Biochemist: What is the starting design, and how does it sit?

The target, a hemerythrin-like domain-containing protein from the Telluria group: METRKRHAALFDALTRLTHVPDAHVAKGLLELTEAIEFEFRLADERMEAAGCPGLHAQREWRARMLGALHRAAPSATSGNMRDIRHMVAMLPYWLYDHFSTIEAVLPANHPACPATVWH

The starting nanobody, numbered sequentially along its chain: QVQLAESGGGLVQAGGSLRLSCAASGRTNSILRMGWFRQAPGKERDFVAGIRLRSGSTYYADSVKGRFTITRDNYKNTLYLQMDSLKPEDTAVYYCKGIVLILDTWTEKPVWGQGTLVTVSS

The predicted pose of the binder on its target:
Amino acid sequence: METRKRHAALFDALTRLTHVPDAHVAKGLLELTEAIEFEFRLADERMEAAGCPGLHAQREWRARMLGALHRAAPSATSGNMRDIRHMVAMLPYWLYDHFSTIEAVLPANHPACPATVWH
Amino acid sequence: QVQLAESGGGLVQAGGSLRLSCAASGRTNSILRMGWFRQAPGKERDFVAGIRLRSGSTYYADSVKGRFTITRDNYKNTLYLQMDSLKPEDTAVYYCKGIVLILDTWTEKPVWGQGTLVTVSS
């Protein structure tokens, strides 16, 4: 339940960021990056504890995403803004998919990892 | 909002190959995952192969594993199904399916194409 409330707050903040003026979007992204990094640490710990076979690939994806966030958040230039806006527009979809996959894989006990199921 | 259009179906001899395409248009950034389903006459629509767009993870039904390959062209918003070593039992209408996330309600919604017929003759 607590995880679900934190994720809802995170997704609300991401949605609001899409409407922030260009002058402020990089600062807003920096503020959200700390929350994203915290949630990624928790997701990694839960996947490791469950022993799911997708852990290495998820760690790689999370690391690439954090790298992109840390590169984007400190500053924006006219050459960067298009890429920043694309990233901000896509983050809700990418993070939703990531966390939804974790929740489907990590039930309370020891699942057969449903990452092998598409639905 | 999202439209899917399949192409590439046709008649092919057993042992042959076909490549199906599914072109996505509209609000394609909202698509979380895409896949192929098939429906043979008198049967239910069955999962064939799928891909998650964020991670690139792929999924295959046991009956097609090793024979079919799902891929995606990021630049064209197009999903492909390469079908090799085709058998008469692969004869079906093949449907493209996308799962779209609606941000207003945070709900998933399926979107289907109209299908493309594949006939494999013995």
């Amino acid at each position: 339940m607590e995880t679900r409330k934190r994720h809802a707050a995170l997704f609300d903040a991401l949605t609001r960021l899409t409407h922030v003026p260009d002058a402020h979007v990089a600062k807003g992204l920096l503020e959200l990056t700390e929350a994203i990094e915290f949630e990624f640490r928790l997701a990694d710990e839960r996947m490791e504890a469950a022993g799911c076979p997708g852990l290495h690939a998820q760690r790689e994806w999370r690391a690439r995403m954090l790298g992109a966030l840390h590169r984007a958040a400190p500053s924006a230039t006219s050459g960067n803004m298009r890429d920043i806006r694309h990233m901000v527009a896509m983050l809700p979809y990418w993070l939703y998919d990531h966390f939804s996959t974790i929740e489907a894989v990590l039930p309370a006990n020891h699942p057969a990892c449903p990452a092998t199921v598409w639905h | 909002q999202v439209q899917l259009a399949e192409s590439g179906g046709g008649l092919v001899q057993a042992g042959g190959s076909l490549r199906l395409s599914c072109a996505a248009s509209g609000r394609t950034n909202s698509i979380l995952r895409m896949g192929w389903f098939r429906q043979a006459p008198g049967k239910e629509r069955d999962f064939v192969a799928g891909i998650r767009l964020r991670s690139g993870s792929t999924y295959y039904a046991d009956s097609v594993k090793g024979r079919f390959t799902i891929t995606r062209d990021n630049y064209k918003n197009t999903l492909y199904l390469q079908m090799d070593s085709l058998k008469p039992e692969d004869t079906a209408v093949y449907y493209c399916k996308g799962i779209v996330l609606i941000l207003d309600t945070w709900t998933e919604k399926p979107v289907w194409g109209q299908g493309t017929l594949v006939t494999v003759s013995s």

Structural biologist: All structures and outcomes here are predictions from modeled complexes, not measurements. The nanobody's CDR1 and CDR3 lie against a target helix bearing Tyr93 and Tyr96, while CDR2 forms salt bridges to its Asp97. All three CDRs and part of the framework surround Trp118 in the target's tail.

Biochemist: What does the first step, N29D+R54F, do?

Structural biologist: Predicted affinity falls sharply. In the starting design, CDR1's Asn29 touches target Met90, and CDR2's Arg54 pairs with target Asp97 beside Trp61, Trp94 and His98. The swaps add a negative charge and remove that salt bridge, but the variant's placement is too uncertain to say which matters.

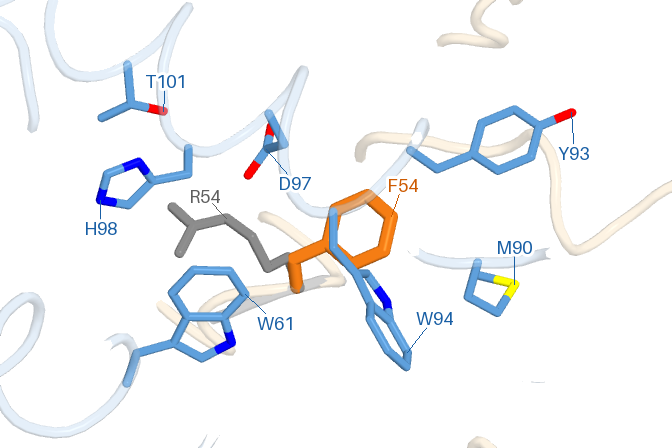
R54F overlaid on the earlier pose near target Trp94 and Asp97, with the old side chain gray, the new orange and target residues blue. Throughout, dashed lines are the polar contacts of just the one model drawn; a bond that most other predictions lack is treated as absent in the text.

Biochemist: And R33Y+I99L?

Structural biologist: That ranks far lower, with no dependable pose. CDR1's Arg33 and CDR3's Ile99 both rest against target Trp118, and the arginine hydrogen-bonds to its backbone. The replacements may fit poorly around that ring.

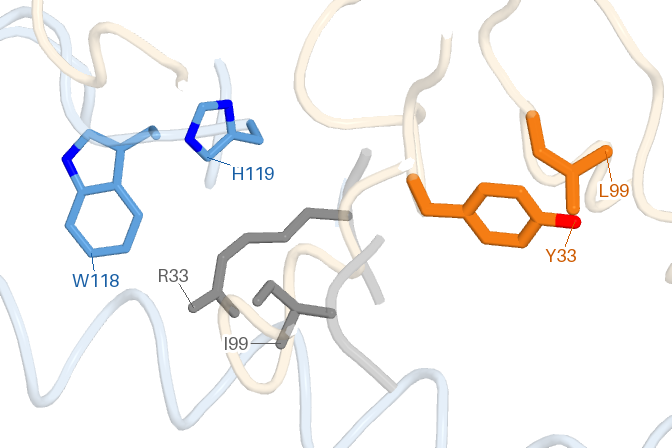
R33Y+I99L beside target Trp118 and His119.

Biochemist: What about N29F+R54F+L103E?

Structural biologist: It is expected to enhance affinity and becomes the incumbent, the design that further swaps build on. Binder Phe29 reaches target Tyr93 as well as Met90. Binder Phe54 gives up the salt bridge and lies against target Met90, Tyr93, Trp94 and Asp97, a largely aromatic patch that plausibly suits a ring.

In CDR3, position 103 trades contact with target Tyr93 for a hydrogen bond to Thr15, while Trp106 leaves target Tyr96 and gains Ala8 and a hydrogen bond to Asp12. No single swap can take the credit, though Phe54 is evidently tolerable in this company.

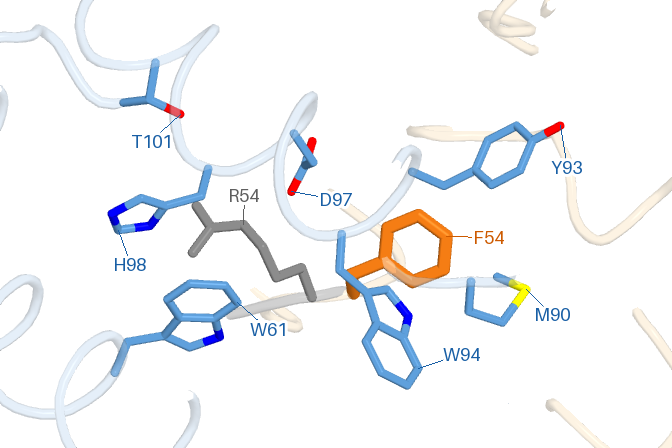
R54F among target Met90, Tyr93, Trp94 and Asp97.

Biochemist: How does L32Y+G35V fare?

Structural biologist: It is predicted to weaken binding greatly. In CDR1, Leu32 leans on target Tyr96 and Gly35 grazes target Trp118. Both swaps add bulk, but without a reliable pose the cause stays open.

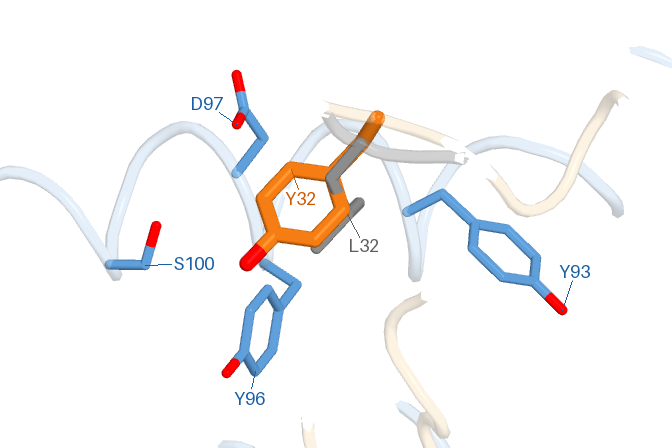
L32Y overlaid on the earlier pose near target Tyr96 and Asp97.

Biochemist: Next is G35Y+R52K+F54L.

Structural biologist: Predicted affinity is much lower. Binder Tyr35 settles against target Trp118, but Arg33 loses its hydrogen bond to that residue's backbone. In CDR2, Lys52 hydrogen-bonds to target Thr101 in place of arginine's salt bridge to Asp97, and Leu54 no longer reaches target Met90 or Tyr93. Keeping the charge or the hydrophobicity apparently need not keep the contacts.

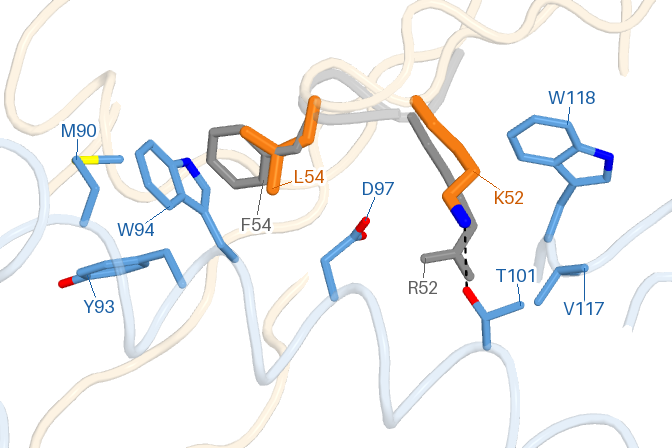
F54L+R52K near target Tyr93, Trp94, Asp97 and Thr101.

Biochemist: What happens with R52H+W106N?

Structural biologist: Predicted affinity falls steeply, and the pose is unresolved. Histidine is shorter than binder Arg52 and mostly neutral, a poor partner for target Asp97. Asparagine probably cannot cover target Ala8, Phe11 and Pro92 as binder Trp106 does.

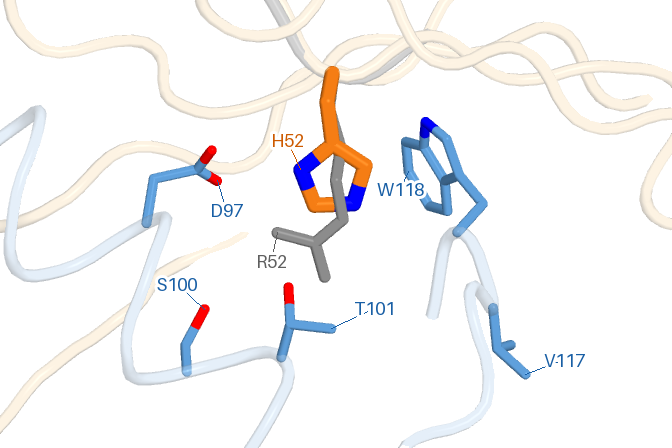
R52H overlaid on the earlier pose near target Asp97 and Thr101.

Biochemist: And R33W+Y59W+E108L?

Structural biologist: This ranks far lower, with no trustworthy placement. It removes binder Arg33, which hydrogen-bonds to the backbone of target Trp118 and His119, and CDR3's Glu108, which hydrogen-bonds to target Tyr96. It also enlarges CDR2's Tyr59 against target Thr116 and Trp118. Lost polar contacts or crowding could be responsible.

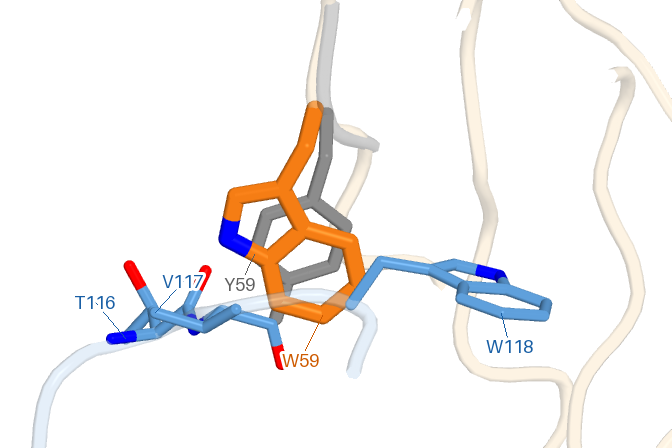
Y59W overlaid on the earlier pose beside target Thr116, Val117 and Trp118.

Biochemist: What about K97R+E108L?

Structural biologist: It is expected to reduce affinity substantially, and the pose is again uncertain. CDR3's Lys97 has no consistent target contact in the incumbent. Leucine cannot accept the hydrogen bond from target Tyr96, which makes the loss of binder Glu108 a suspect, though it is never swapped alone.

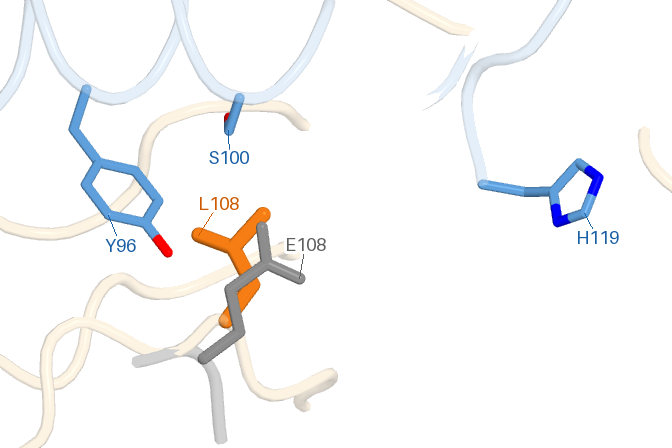
E108L near target Tyr96, Ser100 and His119.

Biochemist: Where does G35W+F54I+W106Y land?

Structural biologist: It ranks much lower and finds no convincing pose. A large ring replaces glycine beside target Trp118, while binder positions 54 and 106 shrink. Isoleucine lacks a flat face for the target's aromatic patch, and tyrosine may not reproduce tryptophan's hydrogen bond to target Asp12.

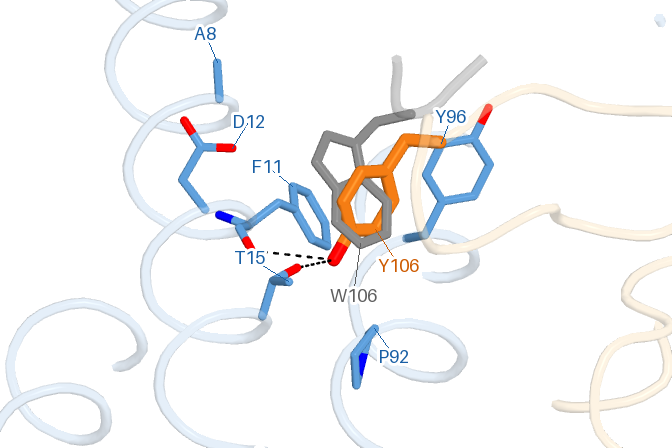
W106Y near target Ala8, Phe11, Asp12 and Pro92.

Biochemist: Then L53W+I99P+E103L?

Structural biologist: Predicted affinity is far lower, with the placement in doubt. Binder Leu53 and Ile99 make no lasting target contact in the incumbent, but proline could distort CDR3's backbone. Leucine at 103 also cannot keep the hydrogen bond to target Thr15.

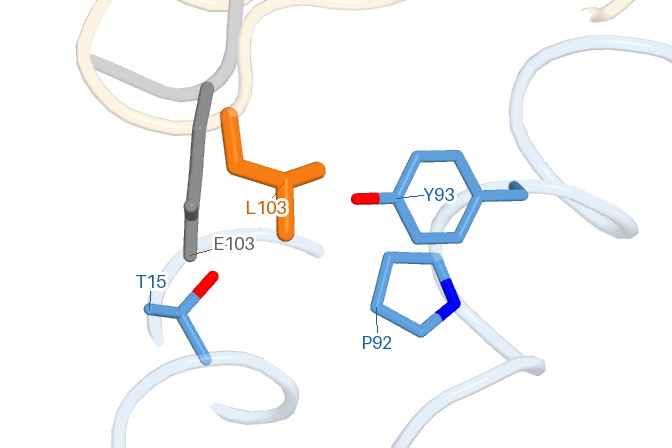
E103L near target Thr15, Pro92 and Tyr93.

Biochemist: What does F29N+F54N do?

Structural biologist: It is predicted to weaken binding markedly. Binder Asn29 keeps target Met90 but loses Tyr93. Binder Asn54 touches target Trp61 and Trp94, abandoning Met90, Tyr93 and Asp97. Small polar amides seem to cover this patch poorly, suggesting that the rings matter, at least as a pair.

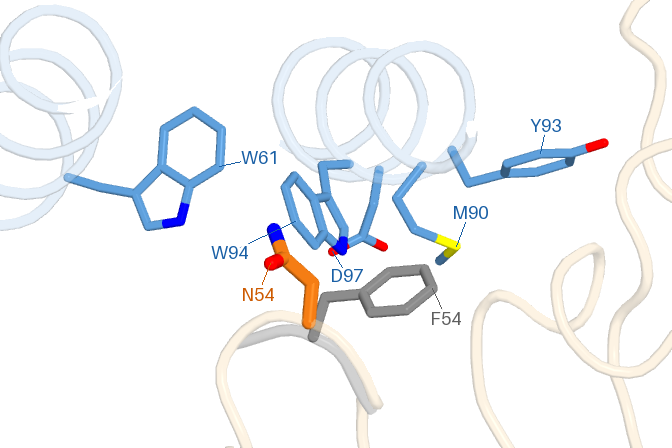
F54N near target Trp61, Met90, Tyr93 and Trp94.

Biochemist: And F29N+L101F+E103A?

Structural biologist: Predicted affinity falls a long way, and no clear pose emerges. The binder loses a ring over target Met90 and Tyr93 and its hydrogen bond to target Thr15. CDR3's Leu101, which lies against target Tyr93 and Tyr96, also grows. Any of these could contribute.

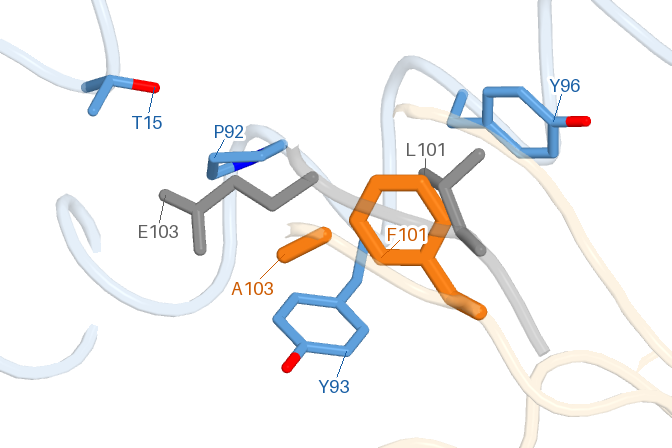
L101F+E103A near target Thr15, Tyr93 and Tyr96.

Biochemist: How about L32Y+Y59W+I99V?

Structural biologist: That ranks far lower. Binder Tyr32 adds target Asp97 to its Tyr96 contact, Trp59 trades target Thr116 for Ala115 while keeping Trp118, and Val99 remains out of steady contact. Binder Arg52 and Ser55 gain contacts with target Asp97. Binder Trp106 loses target Ala8 and hydrogen-bonds to Thr15 instead of Asp12. That shift may be costly, but the contacts do not clearly explain so large a drop.

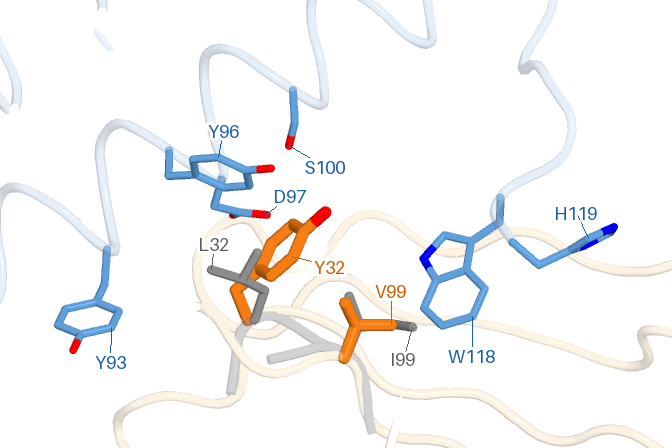
L32Y+I99V near target Tyr96, Asp97 and Trp118.

Biochemist: What comes of L101F+E103D?

Structural biologist: It is expected to reduce affinity greatly, with an unreliable pose. Aspartate keeps binder Glu103's charge but may fall short of target Thr15. Phenylalanine may fit against target Tyr93 and Tyr96 less comfortably than leucine.

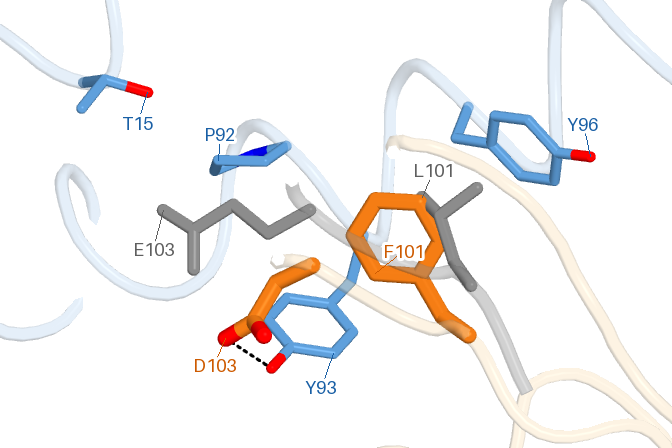
L101F+E103D near target Thr15, Pro92, Tyr93 and Tyr96.

Biochemist: And R52S+F54W+K97R?

Structural biologist: Predicted affinity is much lower, and the binder cannot be placed with confidence. Serine cannot form the salt bridge to target Asp97, and tryptophan may be too large for binder Phe54's spot. With binder Lys97 changing too, the effects are inseparable.

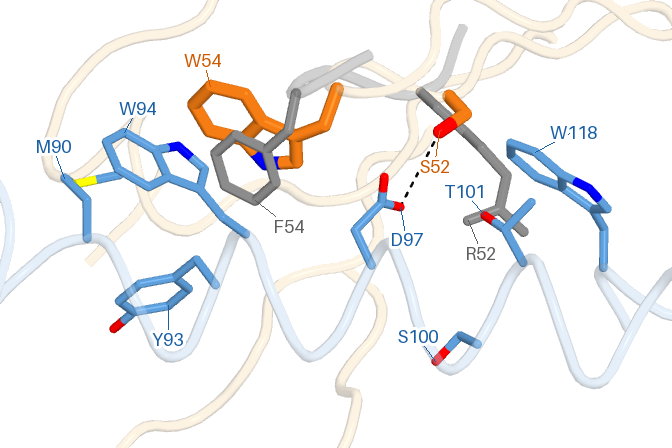
F54W+R52S near target Tyr93, Trp94 and Asp97.

Biochemist: What about F29N+L101F?

Structural biologist: It ranks far lower. Binder Phe101 adds target Pro92 to Tyr93 and Tyr96, and binder Leu32 and Tyr59 pick up target Asp97 and Ala115, respectively. However, binder Asn29 only brushes target Met90 and Tyr93, and Trp106 loses target Ala8. The new contacts apparently do not compensate.

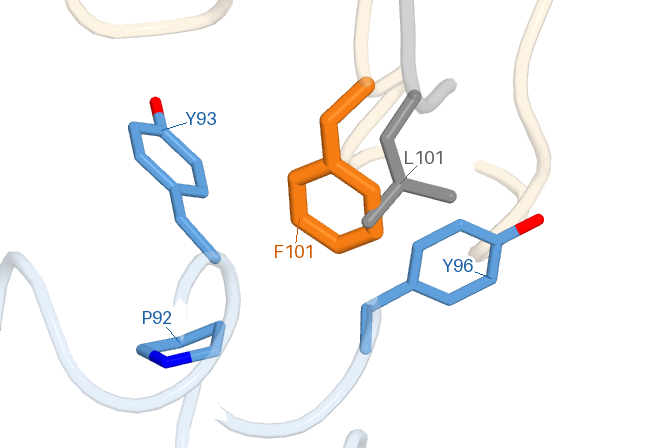
L101F beside target Pro92, Tyr93 and Tyr96.

Biochemist: How does G35I+T105R fare?

Structural biologist: Predicted affinity rises, making this the incumbent. Binder Ile35 rests against target Trp118, which glycine hardly reaches, although Arg33 loses its hydrogen bond to that residue's backbone. CDR3's position 105 has no persistent target contact before or after. Filling space beside the ring is a plausible reason, but the swaps are not separated, and valine, tyrosine and tryptophan at 35 all appear in lower-ranking combinations.

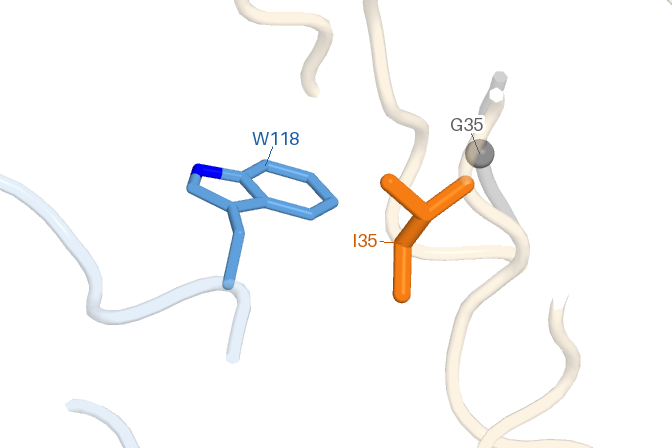
G35I beside target Trp118.

Biochemist: And R27D+G50V?

Structural biologist: It is predicted to weaken binding. CDR1's position 27 loses its faint contact with target Tyr93. CDR2's Val50 meets target Trp118, which glycine only skims, and binder Arg33 regains its backbone hydrogen bond. But binder Ile35 and framework Phe47 switch from target Trp118 to His119, so valine may be displacing the ring.

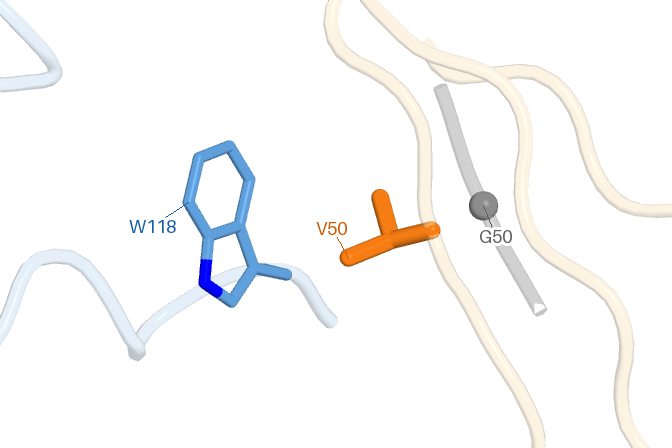
G50V beside target Trp118.

Biochemist: Which design comes out best overall?

Structural biologist: The one carrying N29F+G35I+R54F+L103E+T105R. Its predicted affinity is far higher than the start's, and its interface is confidently modeled.

Its sequence: QVQLAESGGGLVQAGGSLRLSCAASGRTFSILRMIWFRQAPGKERDFVAGIRLFSGSTYYADSVKGRFTITRDNYKNTLYLQMDSLKPEDTAVYYCKGIVLIEDRWTEKPVWGQGTLVTVSS

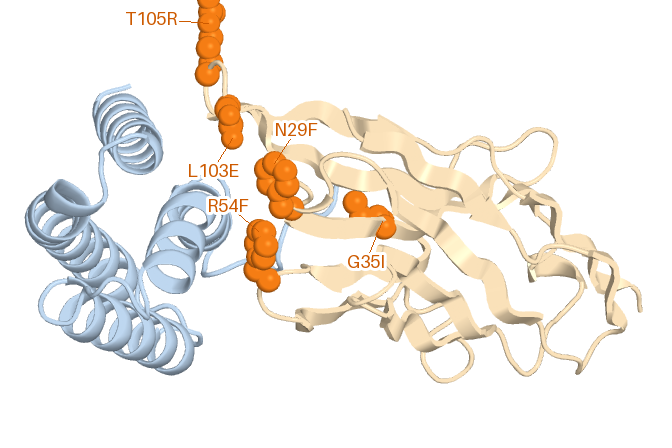
The final complex, with the target pale blue, the binder pale orange and side chains that differ from the start as orange spheres.

Biochemist: So what does this target want from a binder?

Structural biologist: The predictions favor hydrophobic cover over its helical face: binder Phe29 and Phe54 on target Met90 and Tyr93, Leu32 and Leu101 against target Tyr96, and Trp106 across target Ala8, Phe11 and Pro92. They also favor enclosing target Trp118 with binder Arg33, Ile35, Phe47, Arg52 and Tyr59.

The preferred polar partners are long side chains: Arg52 for target Asp97, Glu108 for target Tyr96, and Glu103, which in the final model hydrogen-bonds to target Tyr93 rather than Thr15. Binder Trp106 also hydrogen-bonds to target Asp12.

The predictions argue against replacing those rings with smaller side chains, shortening the polar partners, enlarging the leucines, or crowding target Trp118 from binder position 50. Since every step combines swaps, these preferences are inferences from combinations.